Designing a minibinder for a bacterial Mth938-like protein

The target is an Mth938-like domain-containing protein from bacteria, and the chain used here may be one domain of it.

Target sequence: MIPRIEDYSFGRIVISGKTYTSDVKIILDRIVPNWWRREGHYLHPEDIEDILASEAEVLVVGTGAYGVMKIDPAVKEACAQRGMRLEAYKTAEAVKRFNALAEAGEKVAGAFHLTC

The site is built mostly from loops, which carry the target's Phe10, Thr21, Ser22, Trp36, Arg37, Gly40, His41, Tyr66, Val68, Thr115 and Cys116. Strands contribute Ser9 and Arg12.

Starting minibinder, 94 residues: QFLSPRNRKRFRELAELLGGKEKELREVIRGLARAVGRSYDEAAQIFANSVFPPGASLEQRRRRGREYLRFLKELFKDDPRQQRRIEALERALQ

Co-folded model of the target and the binder:
């Protein structure tokens, strides 16, 4: 069962009753805490190799409360090569989208930058 | 403003990276806390976590520090005092 995100605010996310204060990924039924990237505000394919290797069919990226995180065009290509759709939003919107996809029964993964 | 023992250590690490400019760093963290609705302690932790992921090299810390200060300059675009403090931190980082 894909976990649901219960709350999000700057620097804080609550998933299945547990609070996380560092960036986090949700990969189908797994929560991967303490996610960091080679470049803090620039997403590369290597930062999501575990998602790319998963059975997820859609990846929702939260780019931060202020949308500061940029996404390397190579990420979209890597997703497409795996039959995975990429969607990106500021994190408050990404959370809502992730929950909606999970509730609809989609095989969704999420990668969430929690601060800027 | 209260800092937990862990975040007091994190604050000192940030200050060292930023040329020892503790007064400027304090005021910038206070501003961040107010802007995002967090305690001073939480804002210090957020700043430190962005700059010092586990295993970060000195070069990675400097790059992350510059990126975070750039974000703060935009966040405080209409605050001339914060602009001056952030600019001082940027100069000290280089």
């Amino acid at each position: 069962m894909i976990p649901r995100i219960e709350d999000y605010s700057f620097g804080r996310i609550v998933i299945s009753g547990k609070t996380y204060t560092s960036d986090v990924k949700i990969i189908l039924d797994r929560i991967v805490p303490n996610w960091w990237r080679r470049e803090g505000h620039y997403l590369h394919p290597e930062d999501i190799e575990d998602i790319l290797a998963s059975e997820a069919e859609v990846l929702v990226v939260g780019t931060g409360a202020y949308g500061v995180m940029k996404i390397d065009p190579a990420v979209k290509e890597a997703c497409a090569q795996r039959g995975m759709r990429l969607e990106a939003y500021k994190t408050a919107e990404a959370v809502k989208r992730f929950n909606a996809l999970a509730e609809a029964g989609e095989k969704v993964a999420g990668a969430f930058h929690l601060t800027c | 403003q209260f800092l937990s023992p862990r975040n007091r250590k994190r604050f000192r690490e940030l200050a060292e990276l930023l040329g020892g400019k503790e007064k400027e760093l304090r005021e910038v963290i206070r501003g961040l806390a107010r802007a995002v609705g967090r305690s001073y302690d939480e804002a210090a932790q957020i700043f430190a976590n962005s700059v010092f992921p586990p295993g970060a090299s000195l070069e990675q810390r400097r790059r992350r520090g510059r990126e975070y200060l750039r974000f703060l300059k935009e966040l405080f675009k209409d605050d001339p005092r914060q602009q001056r403090r952030i600019e001082a931190l940027e100069r000290a980082l280089q």

All structures and binding effects here, however plausible, are computed and not measured. Each round edits the parent, meaning the best design so far.

1. What does Asn49→His, in the binder's helix 3, do to the starting design? Result: It ranks far better and becomes the parent. The model cannot place the starting design on the target with confidence, but with this edit His49 hydrogen-bonds to target Ser22 and rests against both Ser22 and Trp36. Histidine probably suits the spot because its ring offers polar atoms to the serine and a flat surface to the tryptophan.

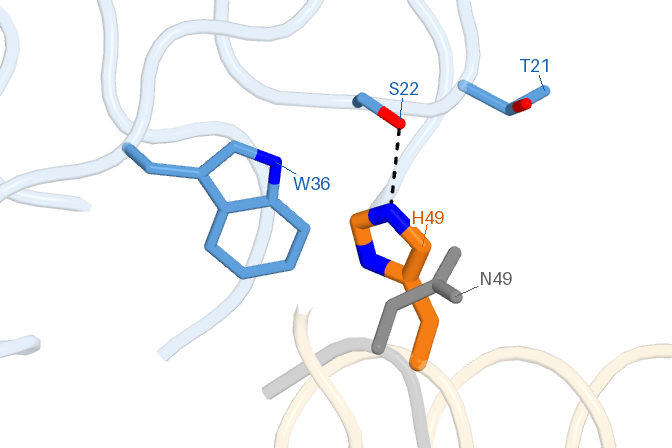
Asn49→His near target Thr21, Ser22 and Trp36, with the old side chain in gray, the new one in orange and target residues in blue. Each close-up shows one of several predicted models, with close polar atoms joined by dashes; some don't hold up in repeat predictions, and the text doesn't count them.

2. What follows from Ala35→Leu in helix 2 together with Glu67→Phe in helix 4? Result: Predicted affinity falls, and the parent stays. Ala35 grazes target Tyr66, whereas Leu35 has no steady partner. Glu67 only brushes target His41, while Phe67 lies against His41 and Val68. Binder Phe71 also gains target Val68, but binder Arg38 now sits near the like-charged target Arg12. Repulsion may offset the added packing, though neither edit can be blamed alone.

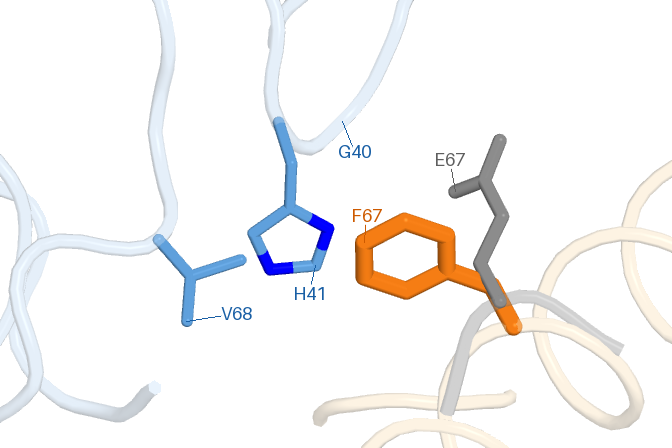
Glu67→Phe beside target Gly40, His41 and Val68.

3. How does Arg64→Tyr in helix 4 fare? Result: The variant is expected to be a much weaker binder and is dropped. Arg64 lies against target Trp36, while the tyrosine only skims the target's Arg37, Arg38 and Gly40. Arginine's long chain and flat, charged tip pair well with an indole ring, so losing that pairing is the likely cost.

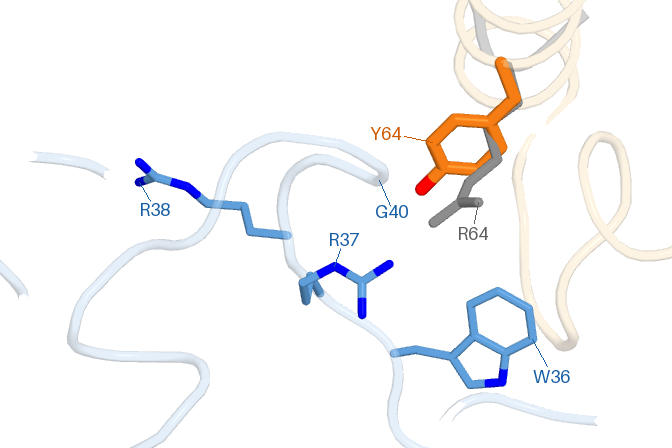
Arg64→Tyr with target Trp36, Arg37, Arg38 and Gly40.

4. What if His49→Ile in helix 3 accompanies Arg64→Asp in helix 4? Result: The pair ranks far worse and is not kept. Both original residues touch target Trp36, and His49 also bonds to target Ser22; the variant has no reliable placement. Isoleucine's side chain cannot hydrogen-bond and aspartate lacks arginine's reach, so either edit could be responsible.

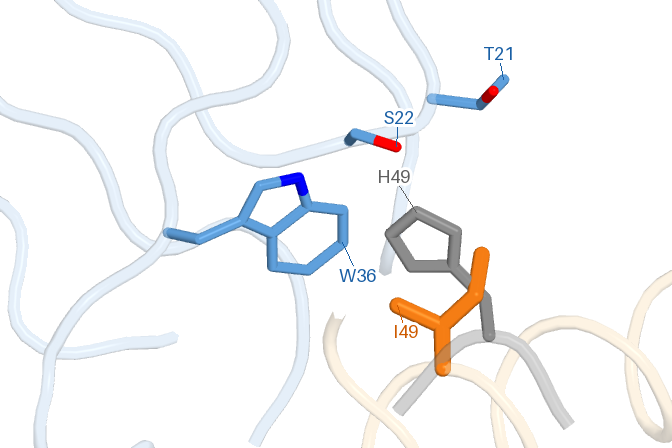
His49→Ile near target Thr21, Ser22 and Trp36.

5. What is the effect of Leu75→Glu in helix 4? Result: By the model, binding becomes far less likely, so Leu75 stays. The leucine sits against target Tyr66, and with glutamate the docking becomes uncertain. A carboxylate is costly to remove from water, which probably makes it a poor substitute beside this aromatic ring.

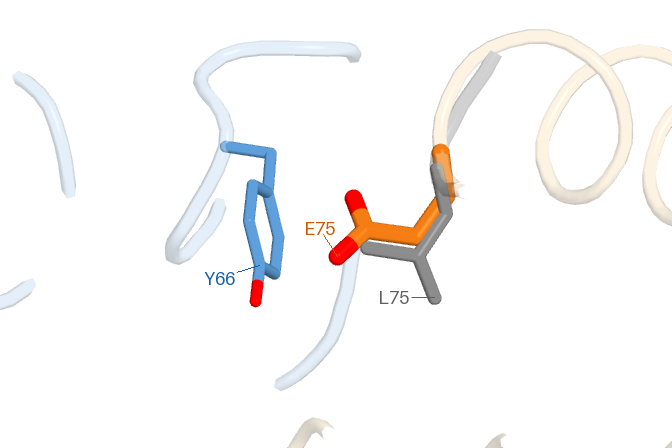
Leu75→Glu, overlaid on the parent's pose, with target Tyr66.

6. How does the design respond to Ala35→Ile in helix 2? Result: Predicted affinity falls sharply, and the edit is discarded. Ala35 makes only glancing contact with target Tyr66, yet the isoleucine variant cannot be placed confidently. Space may be tight here, or the helix may tolerate a beta-branched residue less well than alanine.

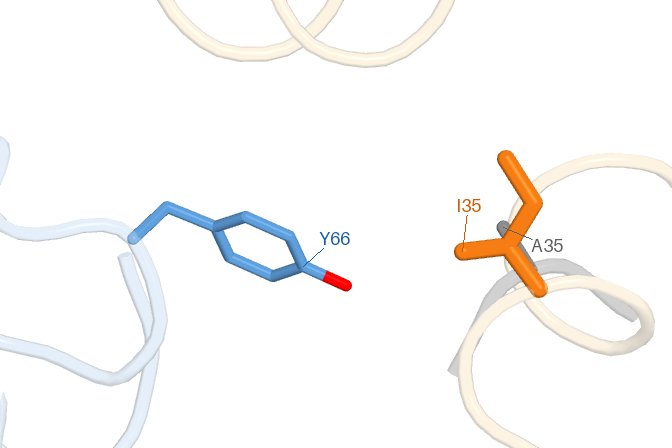
Ala35→Ile next to target Tyr66.

7. What comes of Arg38→Met, in the binder loop after helix 2? Result: It ranks worse, leaving the parent unchanged. Arg38 hydrogen-bonds to target Ser9 and the backbone of target Phe10, and leans on target Arg12. Methionine simply packs against Phe10. It has length but no side-chain hydrogen-bond donor, which suggests that the polar tip matters.

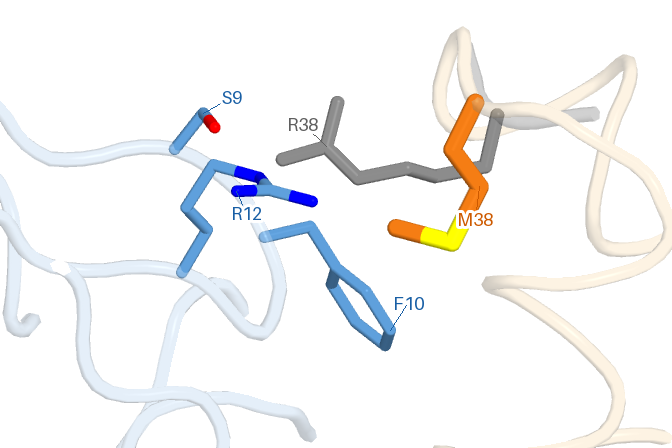
Arg38→Met with target Ser9, Phe10 and Arg12.

8. What happens when Ala35→Leu in helix 2 is paired with Glu67→Asp in helix 4? Result: A much weaker binder is expected, and neither edit is kept. The parent's light touches on target Tyr66 and His41 give way to an uncertain pose. This variant differs from that of round 2 only at position 67, so alongside Leu35 aspartate does worse than phenylalanine, perhaps because it is too short to reach His41.

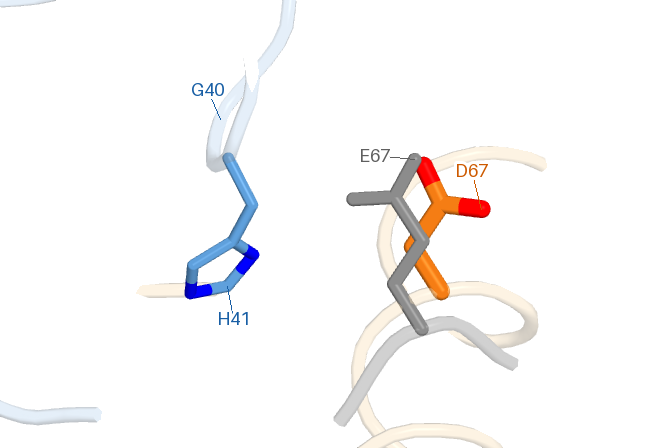
Glu67→Asp beside target Gly40 and His41.

9. Where does Phe71→Gln in helix 4 leave the design? Result: Predicted affinity falls, so Phe71 remains. Its ring touches target Phe10, Tyr66 and Cys116. With glutamine the binder shifts, and Gln71 hydrogen-bonds to the target's His113 and Gly40 backbone while touching His41, Val68 and Cys116. New contacts form elsewhere too, but binder His49 and Pro54 lose target Trp36, and binder Tyr68 loses target Cys116. The extra hydrogen bonds apparently do not repay the lost packing.

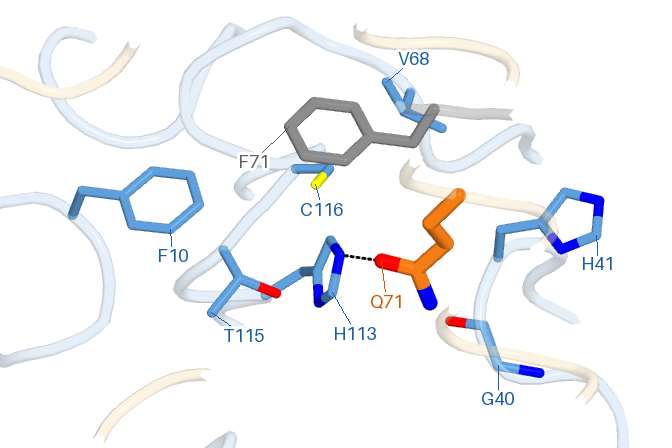
Phe71→Gln among target Phe10, Gly40, His41, Val68, His113, Thr115 and Cys116.

10. What does Pro54→Phe do in the loop after helix 3? Result: The variant ranks far worse and is set aside. Pro54 rests on target Trp36, whereas the model finds no dependable pose with phenylalanine. Proline stacks well on aromatic rings and stiffens a loop, and a bulkier residue with a freer backbone may spoil both fit and shape.

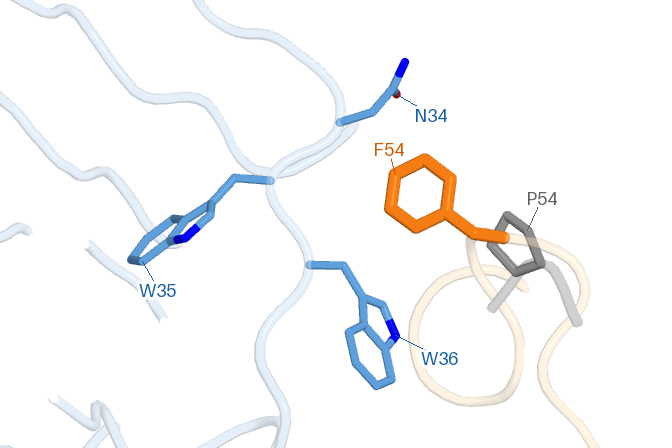
Pro54→Phe near target Asn34, Trp35 and Trp36.

11. How do Ile46→Asn in helix 3 and Pro53→Leu in the following loop fare together? Result: The model finds binding much less likely, and the parent stands. Ile46 touches target Phe10 and Pro53 touches target Trp36, but the variant's position is unresolved. Asparagine may be too polar for the first contact and leucine may loosen the loop at the second; their effects cannot be separated.

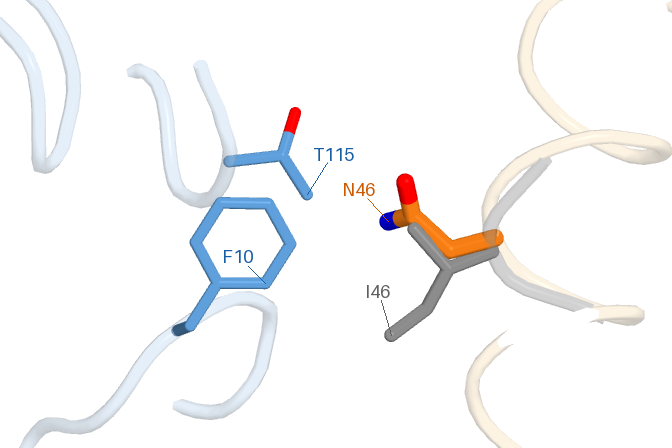
Ile46→Asn, overlaid on the parent's pose, with target Phe10 and Thr115.

12. What is the outcome of His49→Asp in helix 3? Result: Predicted affinity falls steeply, so histidine is retained. His49 engages target Ser22 and Trp36, and aspartate leaves the binder without a convincing pose. Aspartate, like the original asparagine, can hydrogen-bond but has no ring, so polarity alone seems insufficient.

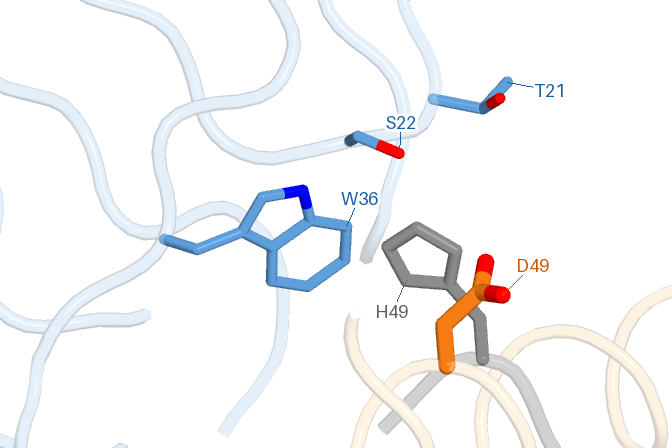
His49→Asp with target Thr21, Ser22 and Trp36.

13. What about Val36→Trp in helix 2? Result: This design is expected to be a far weaker binder and is not carried forward. Val36 sits against target Phe10, while the tryptophan variant has no trustworthy docking. Several binder side chains share that target ring, and a large indole probably crowds them.

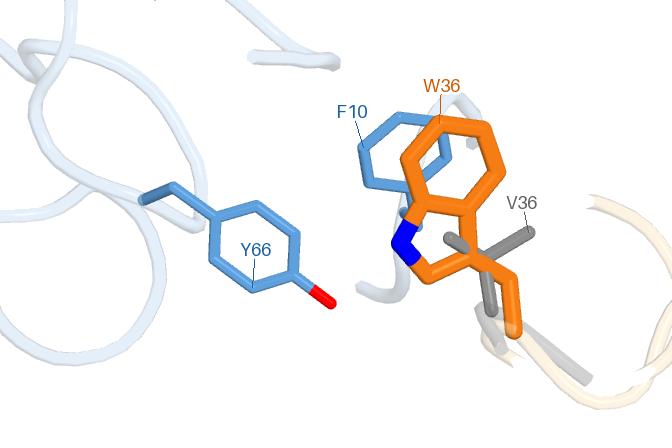
Val36→Trp, overlaid on the parent's pose, with target Phe10 and Tyr66.

14. How does Tyr40→Leu in helix 3 compare with the parent? Result: It ranks worse, and Tyr40 stays. Neither side chain holds a steady contact with the target, so the contacts do not explain the result. An effect on the binder's own fold is possible.

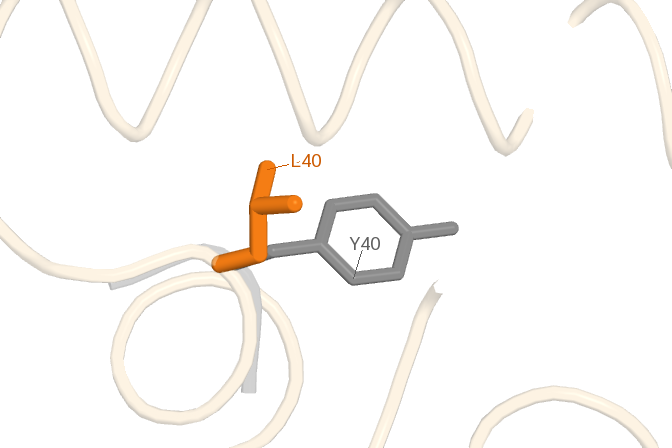
Tyr40→Leu, with no target residue near enough to draw.

15. What follows from His49→Trp in helix 3 plus Arg64→Trp in helix 4? Result: Binding is far less likely by the model, and both edits are dropped. The parent uses these positions to hold target Ser22 and Trp36; the variant cannot be positioned reliably. Two more indoles may overfill the space around target Trp36, although neither edit is tested alone.

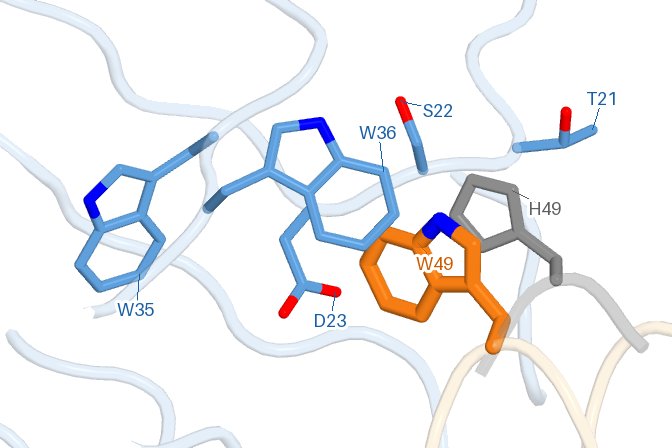
His49→Trp near target Thr21, Ser22, Asp23, Trp35 and Trp36.

16. What do Arg38→Val in the loop and Leu75→Phe in helix 4 do together? Result: Predicted affinity falls a long way, and the parent stays. Val38 loses arginine's hydrogen bonds to target Ser9 and Phe10 and merely grazes Phe10. Phe75 keeps leucine's contact with target Tyr66 and adds Cys116, but binder Tyr68 moves from target Cys116 to His41, and binder Phe71 loses target Phe10 and Tyr66. Binder Arg64 gains a bond to the target's Arg37 backbone, while binder Glu67 nears the like-charged target Glu39. Either edit may contribute to the loss.

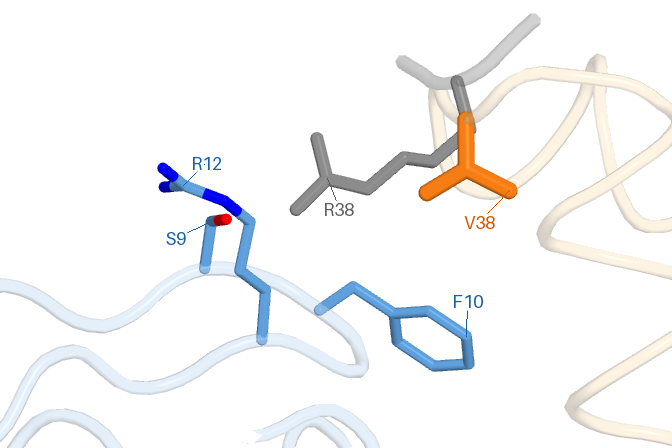
Arg38→Val with target Ser9, Phe10 and Arg12.

17. What comes of Arg38→Lys in the same loop? Result: Predicted affinity rises, and this variant becomes the parent. Lysine keeps both hydrogen bonds, to target Ser9 and the Phe10 backbone, and packs against Phe10 instead of target Arg12. Unlike methionine or valine it still donates hydrogen bonds, and trading a positively charged neighbour for an aromatic one may explain its edge over arginine.

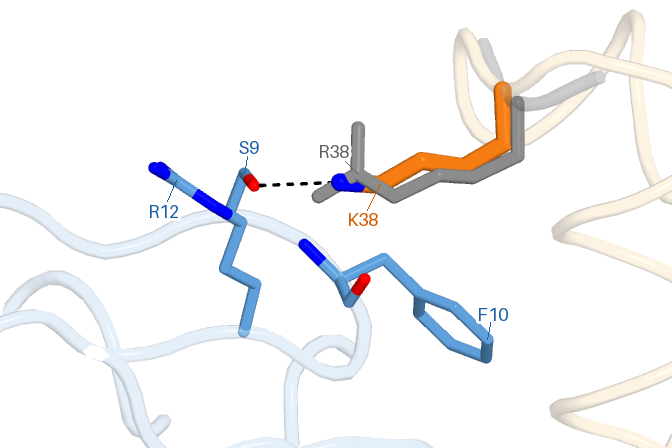
Arg38→Lys with target Ser9, Phe10 and Arg12.

18. How does the design respond to Tyr68→Trp in helix 4 with Arg85→Ala in helix 5? Result: A much stronger binder is expected, and both edits enter the parent. Tyr68 touches target Cys116, whereas Trp68 spans target Phe10, Thr115 and Cys116. Binder Glu67 also gains a hydrogen bond to target His41. Position 85 has no lasting target contact before or after. The broader ring is a plausible cause, but no variant separates the two edits.

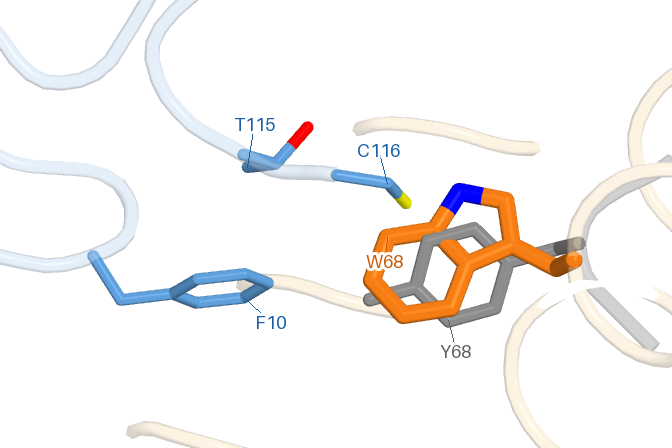
Tyr68→Trp beside target Phe10, Thr115 and Cys116.

19. What is the effect of Glu67→Gln in helix 4? Result: The variant ranks worse, so Glu67 stays. Glutamate hydrogen-bonds to target His41, while glutamine finds no stable partner on the target. The two are nearly the same size, which suggests that the negative charge helps hold the histidine.

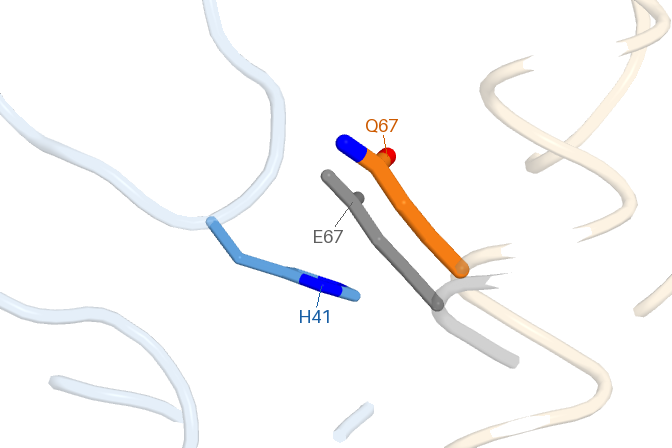
Glu67→Gln next to target His41.

The best design overall comes from round 18 and carries Arg38→Lys, Asn49→His, Tyr68→Trp and Arg85→Ala. It ranks far better than the start, and its interface is predicted with confidence.

Final sequence: QFLSPRNRKRFRELAELLGGKEKELREVIRGLARAVGKSYDEAAQIFAHSVFPPGASLEQRRRRGREWLRFLKELFKDDPRQQRAIEALERALQ

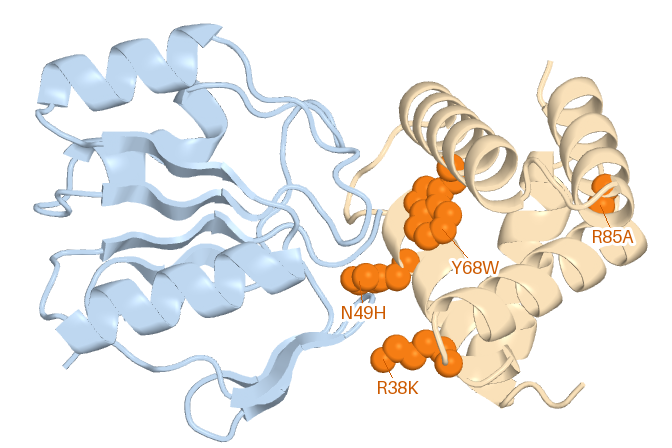
The whole final complex, with the target in pale blue, the binder in pale orange and side chains that differ from the start as orange spheres.

The predictions favor a binder that covers three aromatic residues of the target with well-fitted side chains. Target Phe10 is surrounded by binder Leu32, Val36, Lys38, Ile46, Trp68 and Phe71, with the last two rings extending to target Cys116. Target Tyr66 takes the nonpolar Phe71 and Leu75. Target Trp36 is met by the binder's His49 ring, the compact Pro53 and Pro54, and the long Arg64.

Around this packing, the model prefers three polar anchors: lysine at binder position 38 for target Ser9 and the Phe10 backbone, histidine at 49 for target Ser22, and glutamate at 67 for target His41.

The predictions argue against extra bulk at binder positions 35, 36 and 54, polar replacements at 71 and 75, and loss of the hydrogen-bond donor at 38. They also favor leaving His49, Arg64 and Glu67 in place, along with Tyr40 despite its lack of steady target contact. New contacts are best avoided when they come at the expense of the packing on the target's Phe10, Trp36 and Tyr66.